User: How can a small helical protein grip a surface where isoleucine and leucine side chains lie among charged residues and exposed loop backbone? That is the problem posed by this site on a CheW-like domain-containing protein from a Deltaproteobacteria bacterium.

The target sequence is: MQLLNDDVSTGQVNKLEIIGKYVTFWIEDELLGVNILDVKEVSPVMTITAISHSAKEISGYVNIRGEIHLVVNLRYLFGLPYREIDNNCRIIIFKSSVSDPFGILVDKVGDVLEVNSDLIEPYKVDDPKKLNTNLLTGVCKLDNHLLVILDAHRLLKTGTENTEN

The starting minibinder, our first reference, is: RPRPGSPEYLRRRFYAAFVQSMPEIPPERREEVLVRALRAFFAFFARRYGTVRPLGDEEARRLVRQGRRDEEEILREFGAQ

Folding the sequences together gives this model.
């Protein structure tokens, strides 16, 4: 008697559904998310010390409890125009398992969402009018919006990715 | 004078910006804090532009110590008195 109705195309007998939790945030009208396991904290925007003539994508750095965090402006990574920082802006700070002290500046934070990984489709990156970025890995259709998945590990090139092959 | 985008230019630019935040970092922790911050800075440029490689801990430590020796020159180059 066969007890399991397995999908042999996956090659697994005991398939587990993987539910991911995502810290969500907005850039303009786009809803994005990062895996909550990569997030150390979400901070209000404090005084950012600029790094002149470095790159437009670098807002500068902030001192959070004695650690200097590089702050990257996600709008500029996506090629969007300047926007003033307002009271809704937040800095998403990543864990040390992801990188040295680092965060991204976002327009505002949304809800934490639970998403079945089976519902995440590959992100299309072939729009010739946008900067092609490897940051975005997937999309998930929600009721009123797409949730675009950003992989925090792709924001900086760390030693784990810089293996000598 | 280092070329824009080179490792030496990025190190000097970063160091100039960091000096302005120094009062909130105890002197005994300054090197450790700078090392991590410089590594993040280089990791960003390595990812985004491919013009530099990520720094290992020992190399970052050496460059931070060099910045301390070069501080007056760096501030003249990138800062206003």
């Amino acid at each position: 008697m066969q007890l399991l109705n397995d999908d042999v195309s996956t090659g697994q007998v005991n398939k587990l559904e993987i539910i991911g939790k995502y810290v969500t945030f907005w850039i303009e009208d786009e809803l994005l998310g990062v895996n909550i396991l990569d997030v150390k904290e979400v901070s209000p925007v404090m005084t950012i010390t600029a790094i002149s003539h470095s790159a437009k994508e670098i807002s500068g750095y902030v001192n959070i409890r004695g650690e200097i965090h590089l702050v990257v402006n996600l709008r500029y990574l996506f090629g969007l125009p300047y926007r003033e920082i307002d009271n809704n802006c937040r800095i998403i700070i990543f864990k040390s398992s992801v990188s040295d002290p680092f965060g991204i500046l976002v327009d505002k934070v949304g809800d934490v969402l639970e998403v079945n990984s089976d519902l995440i489709e590959p992100y299309k990156v072939d729009d010739p009018k946008k900067l092609n970025t490897n940051l975005l890995t997937g999309v998930c259709k929600l009721d009123n919006h797409l949730l675009v998945i950003l992989d925090a590990h792709r924001l900086l090139k760390t030693g784990t990715e810089n293996t000598e092959n | 004078r280092p070329r824009p985008g080179s490792p030496e230019y990025l190190r000097r630019r970063f160091y100039a910006a960091f000096v302005q935040s120094m009062p909130e970092i105890p002197p005994e922790r300054r090197e450790e804090v700078l090392v991590r911050a410089l590594r993040a800075f280089f990791a960003f440029f390595a990812r985004r532009y491919g013009t530099v490689r990520p720094l290992g801990d020992e190399e970052a430590r050496r460059l931070v110590r060099q910045g301390r020796r070069d501080e007056e020159e760096i501030l003249r180059e990138f800062g206003a008195q």

Model: It needs to cover the greasy surface without crowding it or leaving buried polar groups unpaired. All the structures and outcomes here are computed, so they describe predicted binding rather than measurements.

User: In the binder's second helix, Ala37 rests on target Ile68. What does Ala37→Leu do?

Model: It is predicted to weaken binding. Leucine reaches target Leu70 as well, but binder Arg13 loses its hydrogen bonds to target Ser52 and His53. The added bulk may shift how the binder sits.

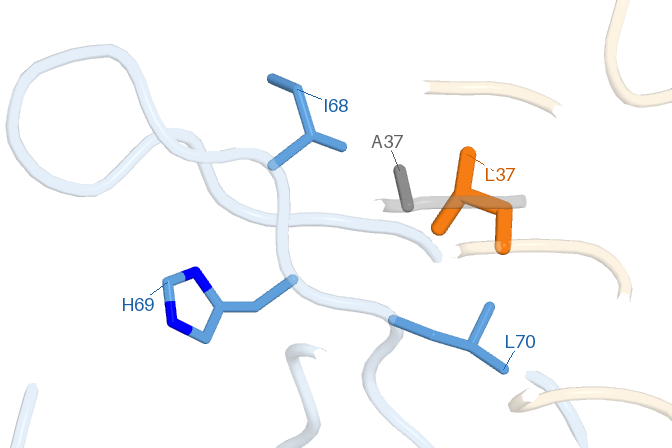
Ala37→Leu beside target Ile68, His69 and Leu70, with the old side chain gray, the new one orange and the target's residues blue. In every panel, a dashed line is a polar contact in that particular model; the discussion ignores those that don't recur across predictions.

User: Farther along that helix, Arg48 forms a salt bridge with target Glu57 and lies against Leu77. What about Arg48→Val?

Model: The variant ranks worse. Valine only grazes target Leu77 and Leu131, and the salt bridge is gone. A short, branched, neutral side chain probably lacks the reach or charge that suits this spot.

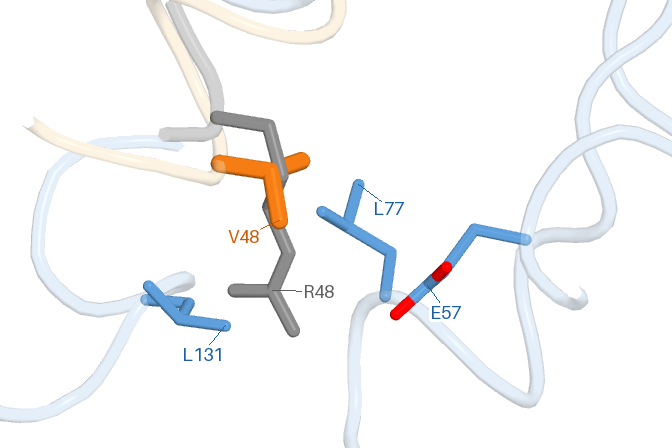
Arg48→Val with target Glu57, Leu77 and Leu131.

User: Ala17, in the binder's first helix, touches target Ile51 and hydrogen-bonds to Tyr61 through its backbone. And Ala17→Leu?

Model: The modelled interface deteriorates sharply. Leucine still meets Ile51, but the hydrogen bond disappears, and binder Arg13 and Phe41 lose contact with target Ser52 and Ser54, respectively. The helix likely needs a small residue here to approach closely.

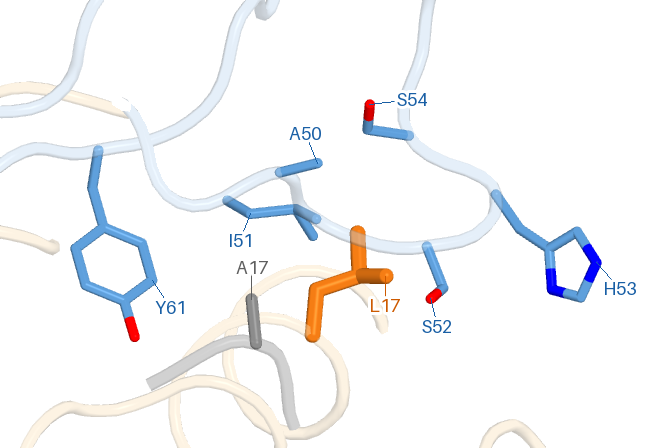
Ala17→Leu with target Ile51, Ser52, His53, Ser54 and Tyr61.

User: Phe45, in the second helix, sits against target Ala55 and Ile58. How does Phe45→Tyr fare?

Model: It is expected to enhance affinity, and this variant becomes the reference. The ring keeps both contacts, while its hydroxyl hydrogen-bonds to the backbone of Ala55. Tyrosine may suit this partly polar loop better, though the new bond need not be the cause.

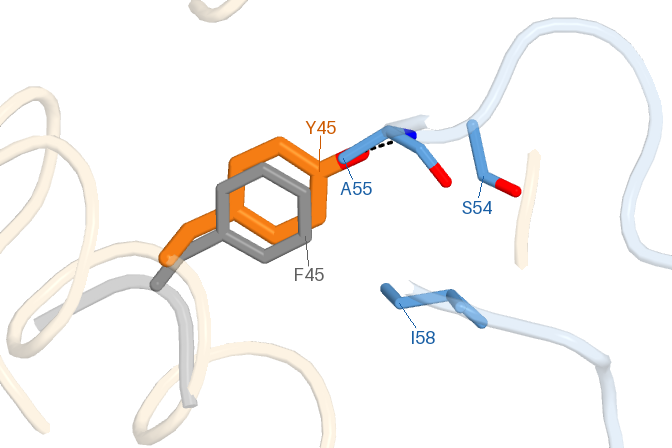
Phe45→Tyr with target Ser54, Ala55 and Ile58.

User: Its neighbor Ala46 only brushes target Thr158. What happens with Ala46→Pro?

Model: Predicted binding is much weaker. Proline makes no lasting target contact, and binder Ala17 comes away from target Ile51. Lacking a backbone NH, proline probably distorts the helix that carries much of the interface.

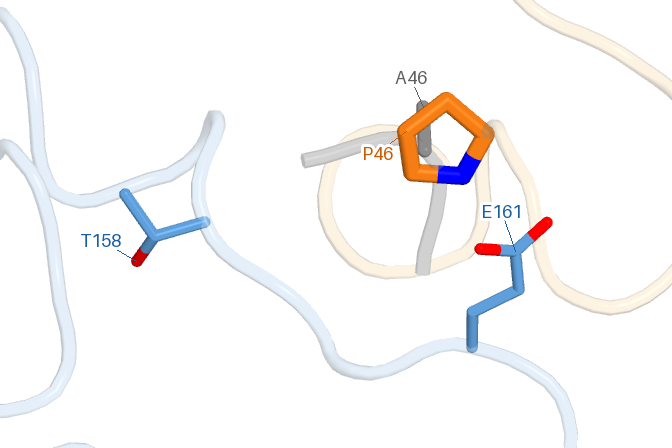
Ala46→Pro near target Thr158 and Glu161.

User: Back at the binder's Ala37, against target Ile68, what does Ala37→Phe give?

Model: This variant ranks worse, even though the ring touches target Ile51, Tyr61, Ile68 and Leu70. Both larger residues add contacts here and lower predicted affinity, which suggests that alanine already fits the available space.

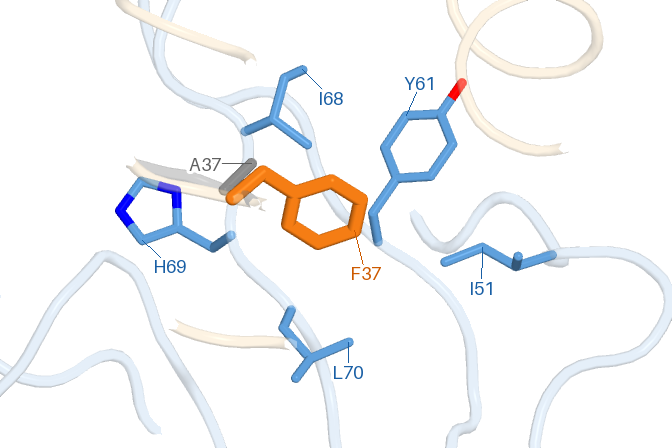
Ala37→Phe among target Ile51, Tyr61, Ile68, His69 and Leu70.

User: Phe14, in the first helix, makes only glancing contact with target Ile51 and Tyr61. What of Phe14→Leu?

Model: The mutation is expected to reduce affinity. Leucine settles against both residues, but binder Ala17 loses target Ile51, and binder Arg13 loses its hydrogen bond to target Ser52. Perhaps the ring helps position the first helix.

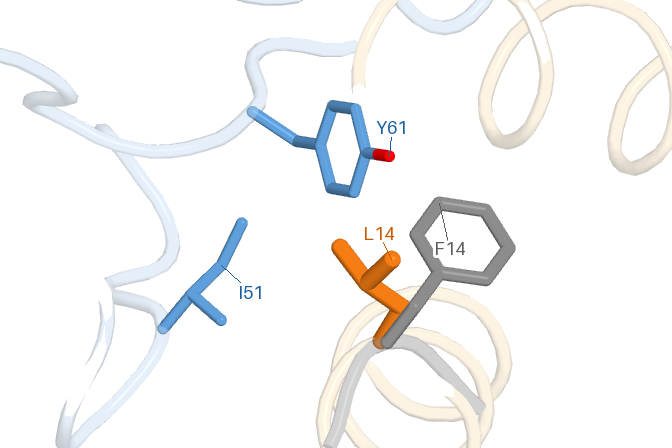
Phe14→Leu with target Ile51 and Tyr61.

User: A turn later, Phe18 leans on target Ile68. How about Phe18→Trp?

Model: The modelled interface deteriorates. Tryptophan keeps Ile68 and gains a backbone hydrogen bond to target Tyr61, while binder Arg36 switches its salt bridge from target Glu67 to Asp100. These contacts do not clearly explain the decline.

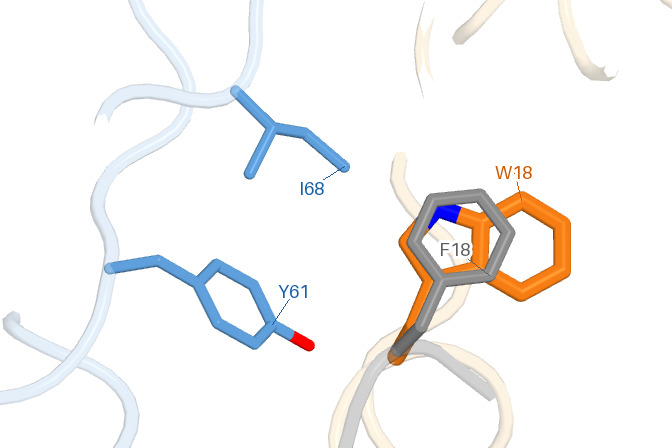
Phe18→Trp with target Tyr61 and Ile68.

User: Arg13, also in the first helix, lies along target Ser52 and His53 and hydrogen-bonds to the Ser52 backbone. What does Arg13→Ile do?

Model: It is predicted to strengthen binding, so it joins Tyr45 in the new reference. Isoleucine gives up the hydrogen bond and nestles against target Ile51, His53 and Ser54, while Phe78, in the binder's third helix, now meets His53. A compact hydrophobic group plausibly covers this loop at less cost than a flexible, charged one that must shed water.

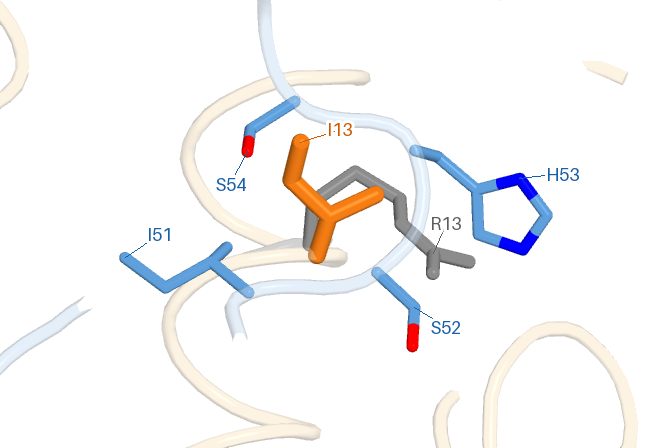
Arg13→Ile with target Ile51, Ser52, His53 and Ser54.

User: Binder Tyr45 contacts target Ala55 and Ile58 and bonds to the Ala55 backbone. And Tyr45→Met?

Model: It ranks about the same, and the reference keeps tyrosine. Methionine retains only the packing against Ala55. Neither the ring nor the hydrogen bond appears essential, so that bond may not fully explain tyrosine's advantage over phenylalanine.

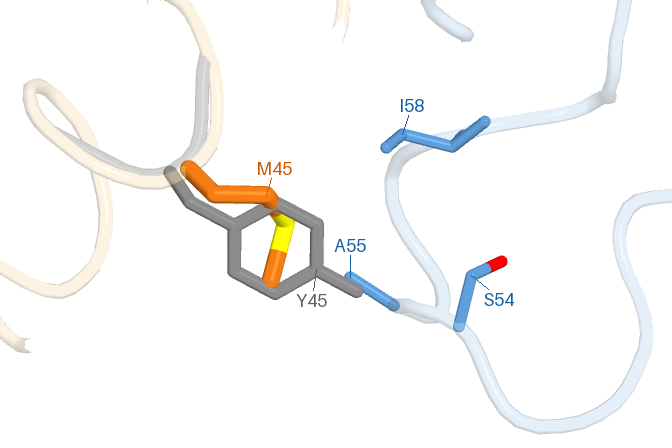
Tyr45→Met with target Ser54, Ala55 and Ile58.

User: In this reference, binder Arg48 still pairs with target Glu57. What about Arg48→Lys?

Model: Predicted affinity holds steady, and arginine stays. Lysine lies against target Leu77 without forming the salt bridge. Set beside valine, this suggests that length or positive charge matters more than that particular pairing.

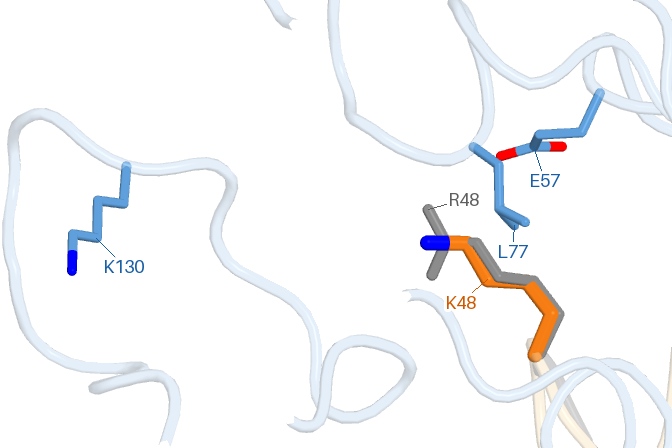
Arg48→Lys with target Glu57, Leu77 and Lys130.

User: Next to it, Tyr49 covers target Ala55 and hydrogen-bonds to Glu57. What comes of Tyr49→Met?

Model: The modelled interface is no better or worse. Methionine hardly reaches either residue, and binder Arg48 loses its salt bridge. New contacts from the first helix, including Phe14 against target Ile51 and Tyr61, may compensate.

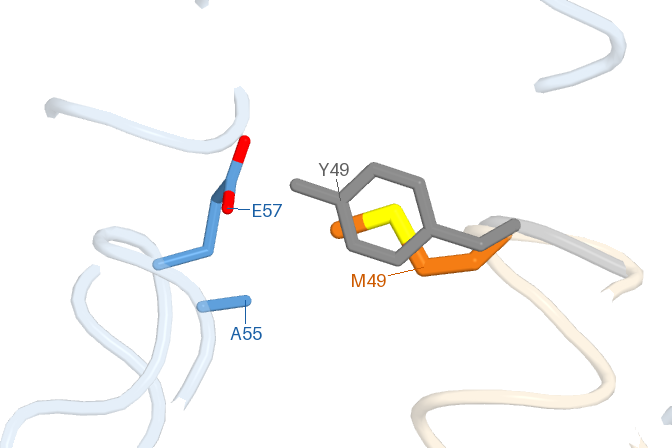
Tyr49→Met with target Ala55 and Glu57.

User: And Tyr49→Ile, replacing the same ring that meets target Ala55 and Glu57?

Model: The ranking is essentially unchanged. Isoleucine keeps Ala55, but both the hydrogen bond and binder Arg48's salt bridge to Glu57 are lost. Those polar links seem to contribute little overall, and tyrosine remains in the reference.

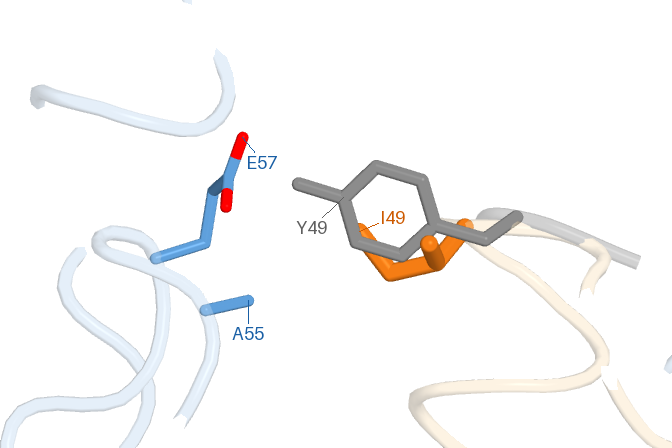
Tyr49→Ile with target Ala55 and Glu57.

User: Phe44, in the second helix, sits among target Glu57, Ile58, Val72 and Leu156. How does Phe44→Tyr do?

Model: Expected affinity stays about level, so phenylalanine is kept. Tyrosine hydrogen-bonds to Glu57 and trades Leu156 for Leu70, while binder Ser21 loses its bond to target Tyr61. The pocket seems to accept either ring, with gains and losses cancelling.

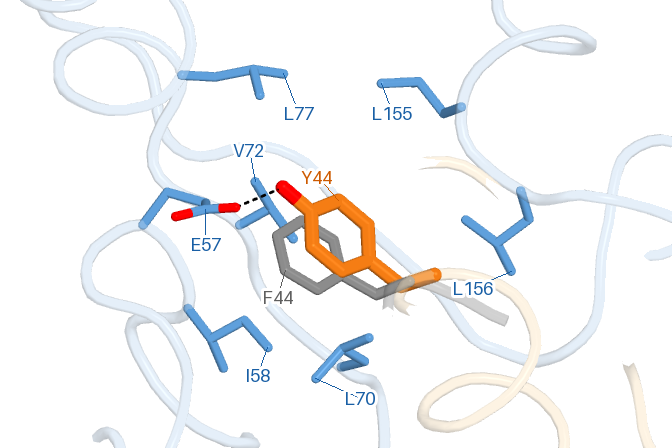
Phe44→Tyr with target Glu57, Ile58, Leu70, Val72 and Leu156.

User: What about Tyr49→Ala, given that tyrosine's contacts with target Ala55 and Glu57?

Model: Little changes in predicted binding, although alanine makes no persistent target contact. With methionine, isoleucine and alanine all tolerated, this position looks peripheral. The reference stands.

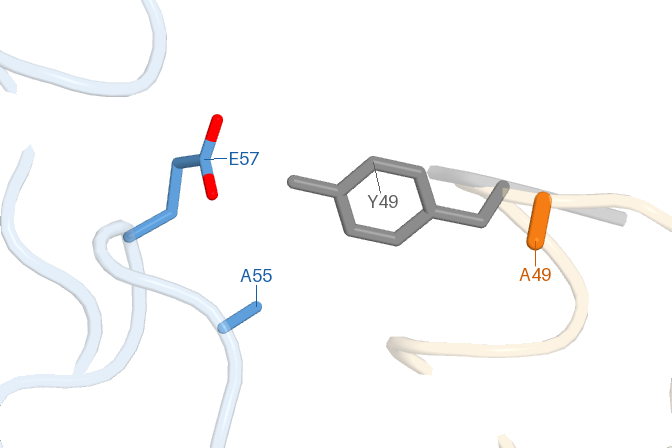
Tyr49→Ala with target Ala55 and Glu57.

User: Early in the second helix, Arg29 hydrogen-bonds to the backbone of target Gly66 and forms a salt bridge with Glu67. What does Arg29→Tyr do?

Model: The variant ranks level with the reference and is not adopted. Tyrosine has no stable hold on the target. Arginine's bonds may be worth little because water competes for the same partners.

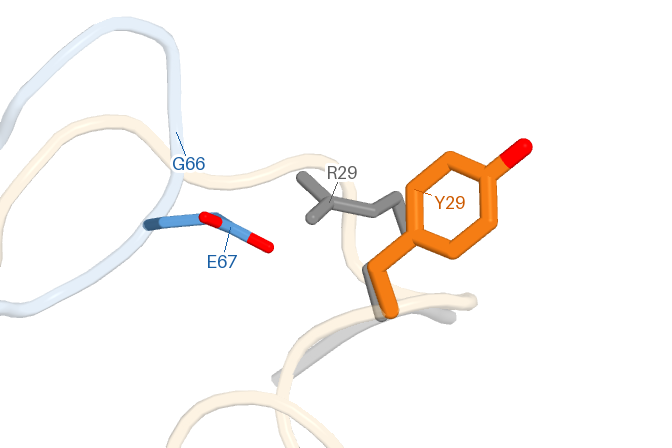
Arg29→Tyr near target Gly66 and Glu67.

User: And Arg29→Thr, at that same link to target Gly66 and Glu67?

Model: Again the modelled interface is about as good. Threonine also fails to engage the target, so arginine appears dispensable, though it is retained. Binder Arg36 still pairs with Glu67, which may cushion the loss.

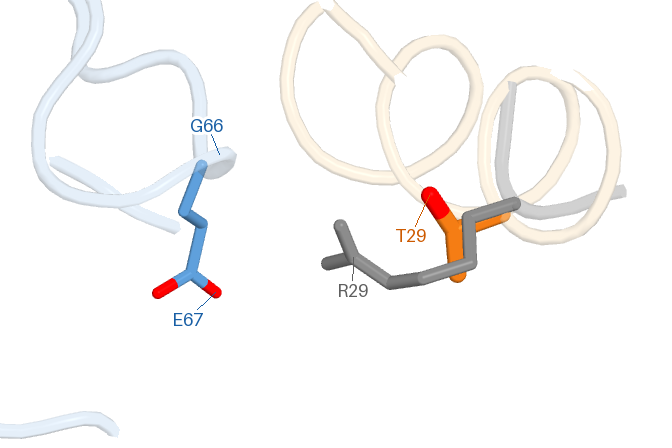
Arg29→Thr near target Gly66 and Glu67.

User: Arg47, late in the second helix, hydrogen-bonds to the backbones of target Arg154 and Lys157 and runs along Leu156, Lys157 and Thr158. What about Arg47→Asp?

Model: No appreciable change in affinity is predicted. Aspartate keeps only a contact with Lys157. Its negative charge might suit this basic stretch of the target well enough to offset the lost bonds. The reference keeps arginine.

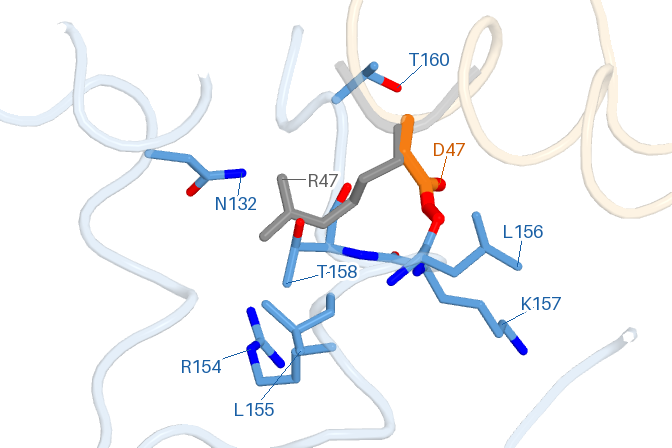
Arg47→Asp with target Arg154, Leu156, Lys157 and Thr158.

User: Which design comes out best, and what does this target want from a binder?

Model: The best carries Arg13→Ile + Phe45→Tyr. It ranks far better than the start, and its interface is predicted with confidence.

Its sequence is: RPRPGSPEYLRRIFYAAFVQSMPEIPPERREEVLVRALRAFFAFYARRYGTVRPLGDEEARRLVRQGRRDEEEILREFGAQ

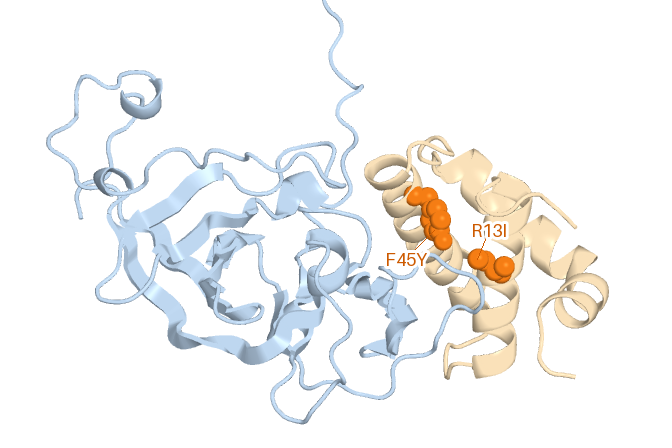
The final complex, with the target pale blue, the binder pale orange and the side chains that differ from the start as orange spheres.

The predictions favor a close, largely hydrophobic fit from the binder's first two helices. In the first, they prefer isoleucine at 13 against the target's Ile51 to Ser54 loop, alanine at 17, and phenylalanine at 14 and 18. In the second, they favor alanine at 37 over target Ile68, an aromatic ring at 44 by Ile58 and Val72, tyrosine or methionine at 45 by Ala55, and a long, basic residue at 48. Binder Phe41 also covers target Ile51 and Ile58, but no variant tests it.

Binder positions 29, 47 and 49 tolerate the substitutions tried, despite losing polar bonds. The changes to avoid, according to the predictions, are added bulk at 17, 18 or 37, leucine at 14, valine at 48 and a helix-breaking proline at 46.